Nanobody design review for a NIPSNAP family protein

The surface this nanobody covers on its target, a NIPSNAP family protein from an Acidobacteriota bacterium, has two parts. Helices present a patch rich in aromatic and aliphatic side chains, and a neighboring strand offers backbone groups, leucines and a glutamate. All structures and binding outcomes here are computed predictions rather than measurements.

Target sequence: MVLLKISYHLRAHHVAEYDRVFAERTLPLIREHGFRFWGIWRTIVGDAQEYLELWEFDSIVDFDESWKRLMADPRLKSIFEITGPMVENENLSLFEPSLPGETVISMRRE

Starting nanobody: QVQLVESGGGLVQAEGSLRLSCLVSGDDLLGASIGWYRQAPGKQREFVARIYYEITEFYADSVRGRFTISKDNSKKTLYLQMGSLQPEDTAVYYCRLRASTSYWGQGTQVTVSS

Computed backbone of the complex, before any changes:
Amino acid sequence: MVLLKISYHLRAHHVAEYDRVFAERTLPLIREHGFRFWGIWRTIVGDAQEYLELWEFDSIVDFDESWKRLMADPRLKSIFEITGPMVENENLSLFEPSLPGETVISMRRE
Amino acid sequence: QVQLVESGGGLVQAEGSLRLSCLVSGDDLLGASIGWYRQAPGKQREFVARIYYEITEFYADSVRGRFTISKDNSKKTLYLQMGSLQPEDTAVYYCRLRASTSYWGQGTQVTVSS
């Protein structure tokens, strides 16, 4: 399995609107393309208004296929027209489990 | 690894035009945005324009309507078409890729004379 980390900062005054758009539009759309959501988080101590998103895939091939499908979805443009001006300093990283037997079990045990 | 090399800067008279290029070499699977920043002497580096996830373009208010960002994926080149240039646009212009990390070019000087 691989984990996608997306991090960025929100410009001031956008937290409530951003969170609403993410919950109502962004998250459902992304889930349609095979992204498994681990959560969205923002700092309470540290770099002000930093956001962290975590998404799970079966493999790097699954990630690549899912990413290409998502980026080709025309509905994403209207979402990005709203959220893109709110976001800066975005970075993406892919991770694999360092301890495979210990990493995913708690997220899947529901 | 990714390298960014800007070109196309120079001296231009006010109301003139210039096109900057940023050649992207290397490989990164995780591109989020690519764009232009600028830094005038004694000032902080400021946002100019970016292409967000290859889907939407955004501009700073100071350049909207005068500058156009575009990308040619077959040439791996990002462009900034700058029109109606003013002395206030004088700066070093940097290409930036936000991906697995932040990549910067070394910059190209644009000087606008009155």

Numbering is sequential along each chain and follows no antibody scheme. Mutations are always in the binder, and each variant is built on and compared with the template, the best design so far.

The first variant has Y to M at position 53 in CDR2, plus R to N at 98 and S to T at 102 in CDR3. Y53 lies against target W67, M71, F80 and L92, R98 hydrogen-bonds to target N89, E90 and N91, and S102 grazes N91. Predicted binding rises, and this becomes the template. M53 and N98 touch less of the target, but binder T102 and R96 gain hydrogen bonds to target N91 and N89, respectively, which may outweigh the losses.

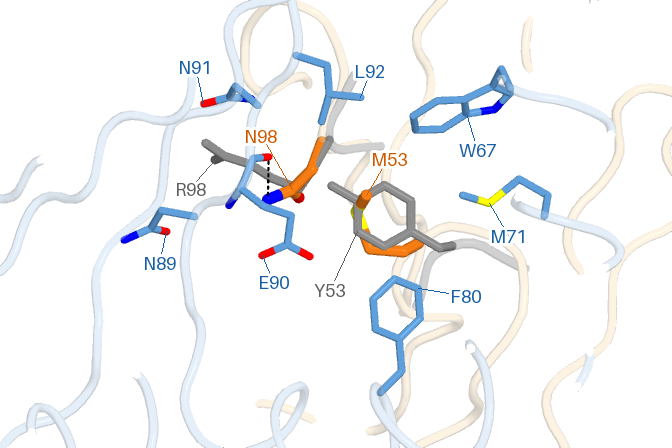
Y to M at 53 and R to N at 98 near target W67, F80 and E90, with old side chains gray, new ones orange and target residues blue. The close-ups each come from a single predicted structure, whose polar contacts are dashed; some don't hold up in repeat predictions, and the text doesn't count them.

Next come Y to E at position 52 and T to V at 101. Y52 covers target F80, G84, V87 and E90, while the T101 backbone bonds to target N91. This sequence is predicted to bind far more loosely. It has no reliable placement, plausibly because an acid replaces an aromatic ring beside target E90.

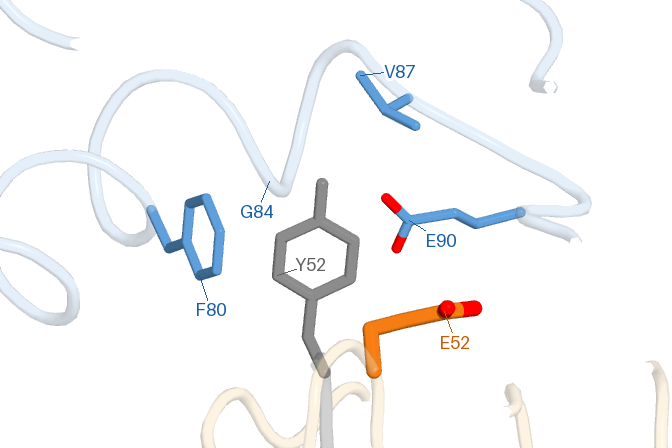
Y to E at 52, with target F80, G84, V87 and E90.

Another variant combines L to I at position 30 in CDR1, N to D at 98 and A to S at 99. L30 contacts target F63 and L92 through L94, N98 meets target E90, and the A99 backbone bonds to target N91 and L92. The mutations are predicted to weaken binding greatly. S99 keeps those bonds, but I30 reaches only target L92, and D98 sits near the like-charged target E90. Lost packing at 30 is a likely contributor.

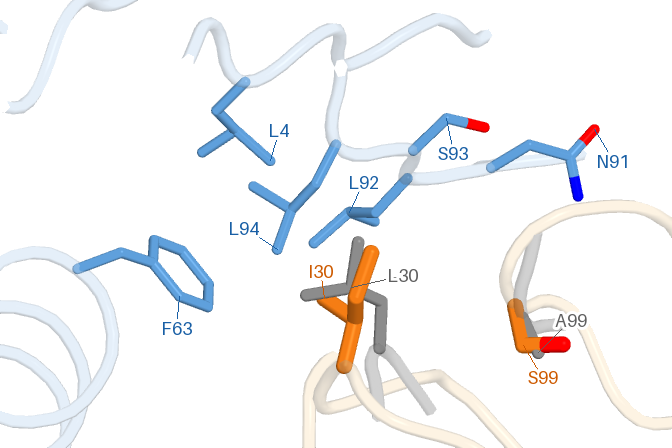
L to I at 30 and A to S at 99, with target F63, N91, L92 and L94.

R to S at position 50 is paired with R to T at 96. R50 bonds to the backbone of target G84 and V87 and forms a salt bridge with E90; R96 bonds to target N89. Modelled binding drops sharply. No dependable complex emerges, perhaps because the short replacements cannot reach those partners.

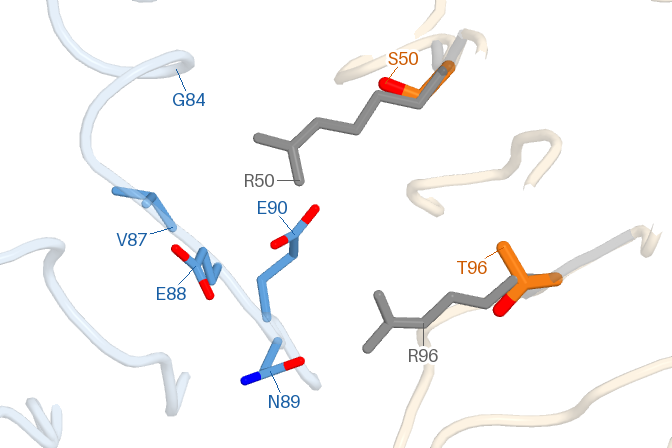
R to S at 50 and R to T at 96, laid onto the template's pose near target G84, N89 and E90.

S to R at position 33, Y to A at 52 and T to E at 56 come together. S33 bonds to target E90, Y52 spans target F80 and E90, and T56 touches target F80 and E81. The sequence is expected to bind much more loosely. Its placement is uncertain, and losing the ring at 52 is one possible cause.

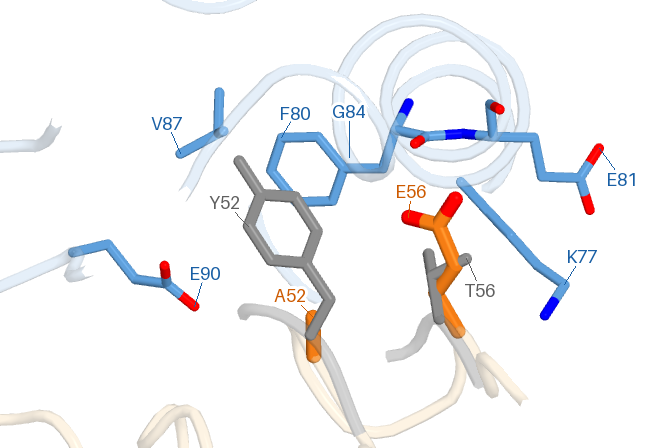
T to E at 56 and Y to A at 52, laid onto the template's pose near target F80, E81 and E90.

The next variant has L to A at position 30, S to T at 33, R to I at 50 and N to V at 98. L30 rests against target F63 and L94, and the other three all engage target E90. These mutations are predicted to weaken binding severely. The pose is unresolved; hydrophobic and polar contacts probably suffer together.

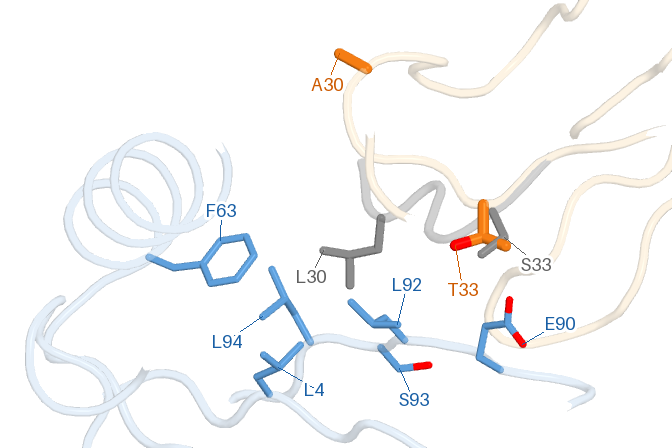
L to A at 30 and S to T at 33, laid onto the template's pose near target F63, E90 and L92.

M to Y at position 53 comes with E to D at 54. M53 contacts target F80 and L92, while E54 only brushes target W67 and M71. Predicted binding rises, making this the template. Y53 regains target W67 and M71, and both it and Y52 hydrogen-bond to target E90, although S33 lets go of that glutamate and R50 of target V87. D54 makes no steady contact, so the restored ring is the likelier, though unproven, source of the gain.

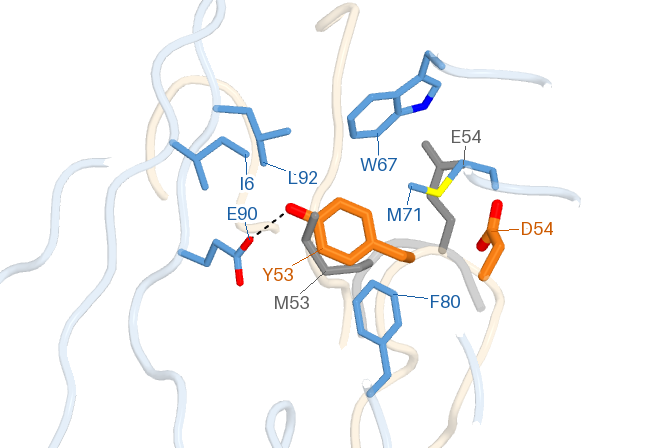
M to Y at 53 and E to D at 54, with target W67, M71, F80 and E90.

R to Q at position 50 accompanies T to M at 56. R50 now bonds to the backbone of target G84, and T56 leans on target K77. This sequence is modelled as binding far more loosely. Without a trustworthy pose, loss of the arginine's reach and charge is only a tentative explanation.

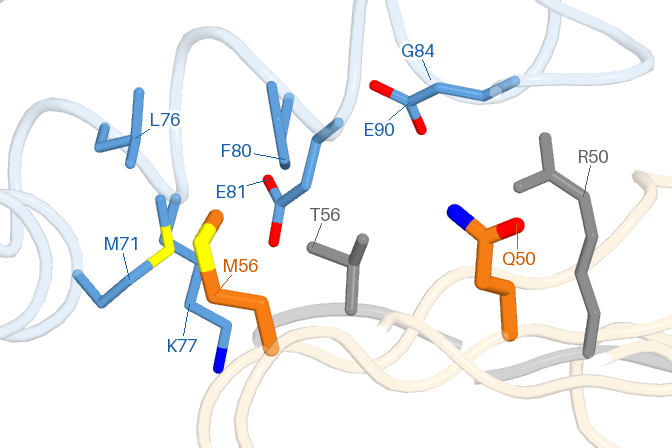
T to M at 56 and R to Q at 50, with target K77, G84 and E90.

Another set is Y to E at position 52, F to M at 58, R to L at 96 and N to D at 98. Y52 engages target F80, G84 and E90, F58 covers target E81, G84 and P85, R96 bonds to target N89, and N98 skims target N89 through N91. The set is predicted to weaken binding greatly. No clear pose results, consistent again with a need for tyrosine at 52.

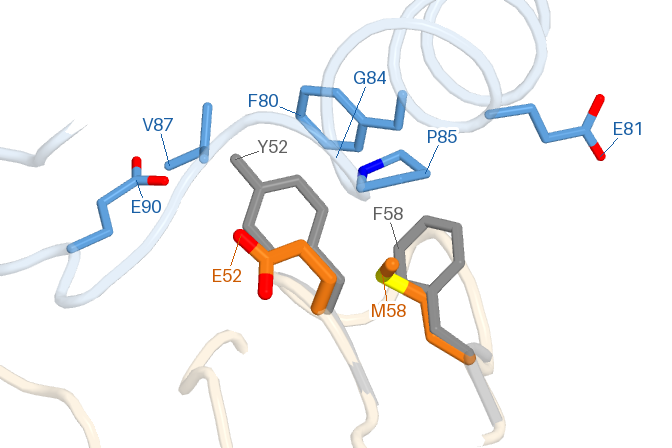
Y to E at 52 and F to M at 58, laid onto the template's pose near target F80, P85 and E90.

L to P at position 30 joins R to F at 50 and S to P at 100. L30 contacts target F63, L92 and L94, R50 bonds to target G84, and S100 grazes the strand. Computed binding drops steeply. P30 touches target F63 and W67, and F50 has no steady partner. P100 gains a backbone bond to target S93, but A99 loses its bonds to target N91 and L92, suggesting that proline disturbs the strand pairing.

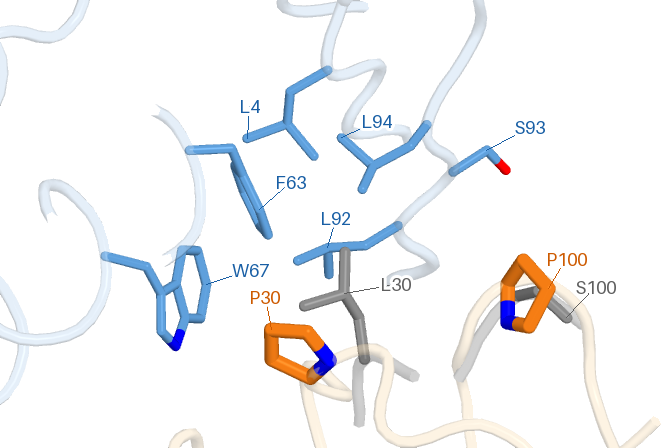
L to P at 30 and S to P at 100, with target F63, W67, L92 and S93.

I to L at position 55 is tried with A to S at 99. I55 nestles among target M71, L76, K77 and F80, and the A99 backbone pairs with the strand. The sequence is predicted to bind much more loosely. Its placement is unreliable, but since serine preserves the pairing in an earlier variant, leucine's different branching is the stronger suspect.

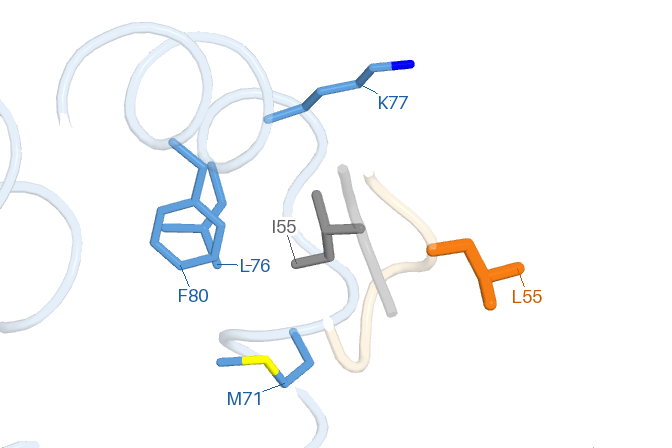
I to L at 55, laid onto the template's pose near target M71, L76, K77 and F80.

Next are L to F at position 30, A to N at 32 and T to R at 102. L30 contacts target F63, L92 and L94, A32 touches target E90, and T102 now only grazes target N91. The mutations are predicted to weaken binding. F30 adds target L4 and S93, N32 bonds to the target E90 backbone, and R102 bonds to target N89. However, Y53 loses target L92, and A99 and T101 lose their bonds to target N91, so the larger side chains may displace more useful contacts.

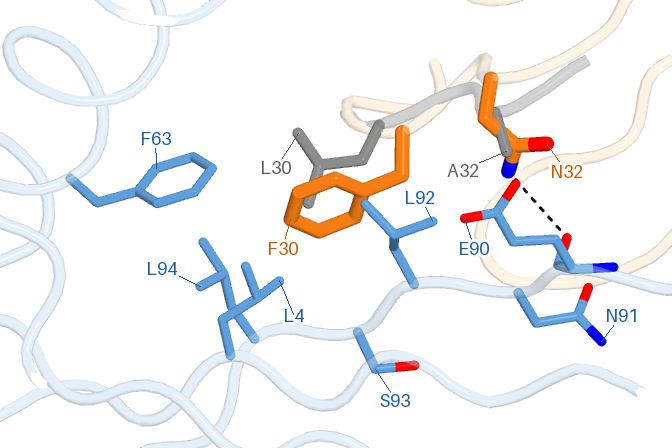
L to F at 30 and A to N at 32, with target L4, F63, E90 and L92.

Y to H at position 53 comes with N to A at 98 and A to V at 99. Y53 bridges the target's helices and strand, N98 lightly touches the strand, and A99 pairs with it. Predicted binding falls a long way. The complex is uncertain; histidine may be too small and polar for the patch around target W67.

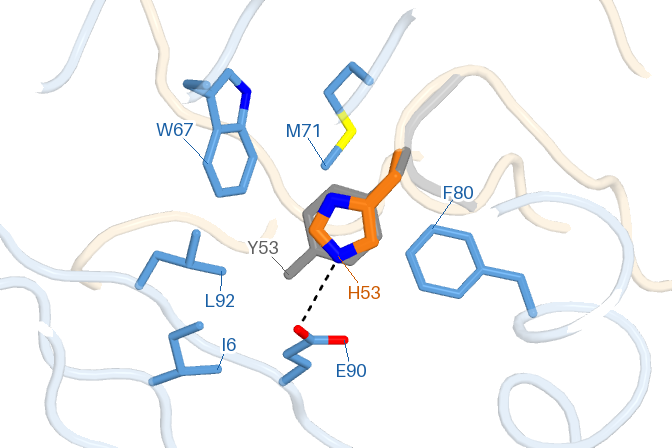
Y to H at 53, with target W67, M71, F80 and L92.

Another variant has I to L at position 55, R to S at 96 and A to N at 99. The old residues meet the target's helical patch, N89 and L92, respectively. It is expected to bind far more loosely. No convincing pose separates the mutations, though leucine at 55 is again a candidate.

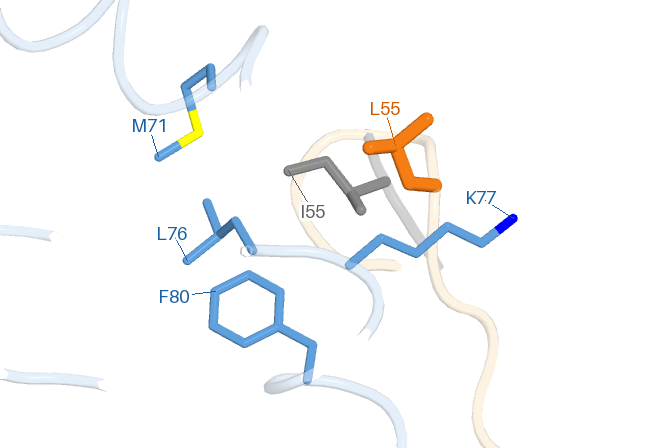
I to L at 55, with target M71, L76, K77 and F80.

I to L at position 55 is also paired with T to W at 102. I55 sits against target L76 and F80, while T102 scarcely reaches target N91. The pair is predicted to weaken binding greatly. Placement is again doubtful. Tryptophan's bulk may matter, but three poor variants sharing leucine suggest a shape preference at 55.

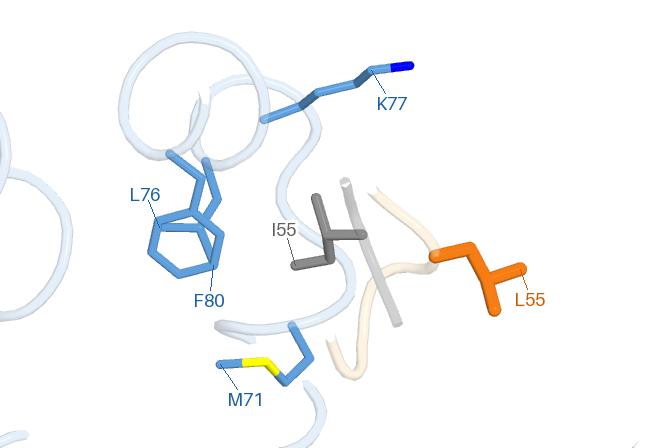
I to L at 55, laid onto the template's pose beside target L76 and F80.

A to N at position 32 joins T to Y at 56 and S to D at 100. A32 touches target E90, T56 contacts target K77, and S100 brushes target N91 through S93. Modelled binding drops sharply. There is no reliable structure to explain why, although tyrosine could crowd the helix.

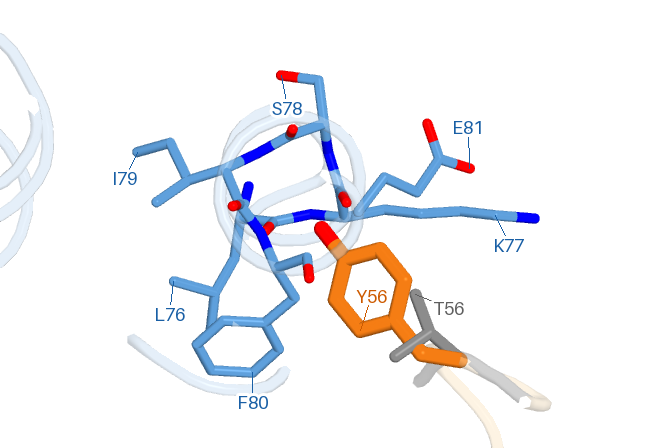
T to Y at 56, laid onto the template's pose near target K77, F80 and E81.

G to I at position 31 is combined with N to D at 98, A to S at 99 and T to G at 101. G31 has no steady contact, N98 skims target N89 through N91, and A99 and T101 bond to the strand through their backbones. The sequence is predicted to bind more tightly and becomes the template. Contacts at these positions are unchanged and do not explain the gain. D98 and S99, both seen in poor variants, are evidently tolerated in this combination.

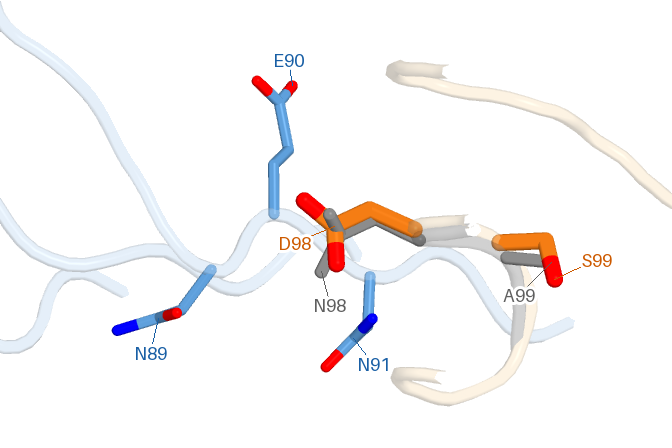
A to S at 99 and N to D at 98, with target N89, E90 and N91.

This last template is the best design overall, with a confidently modelled interface and far better predicted binding than the start. It carries I31, D54, D98, S99, G101 and T102, with tyrosine restored at 53.

Final nanobody: QVQLVESGGGLVQAEGSLRLSCLVSGDDLLIASIGWYRQAPGKQREFVARIYYDITEFYADSVRGRFTISKDNSKKTLYLQMGSLQPEDTAVYYCRLDSSGTYWGQGTQVTVSS

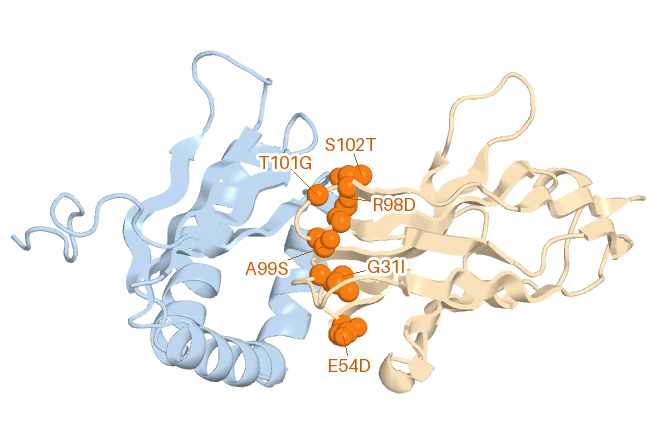
The final complex, with the target pale blue, the binder pale orange and side chains that differ from the start as orange spheres.

On the target's helices, the predictions favor aromatic binder residues at 52, 53 and 58, isoleucine at 55, a small threonine at 56, and arginine at 50 to reach the backbone of target G84. Tyrosines suit 52 and 53 because they can both cover target F80 and hydrogen-bond to E90. Along the strand, the predictions favor leucine at 30 against target F63, L92 and L94, arginine at 96 for target N89, and small residues at 99 and 101 whose backbones hold target N91 and L92. They argue against removing the ring at 52 or the arginine at 50, and against leucine at 55, proline at 30 or 100, and bulk at 102. Every variant carries several mutations, so each of these preferences remains an inference.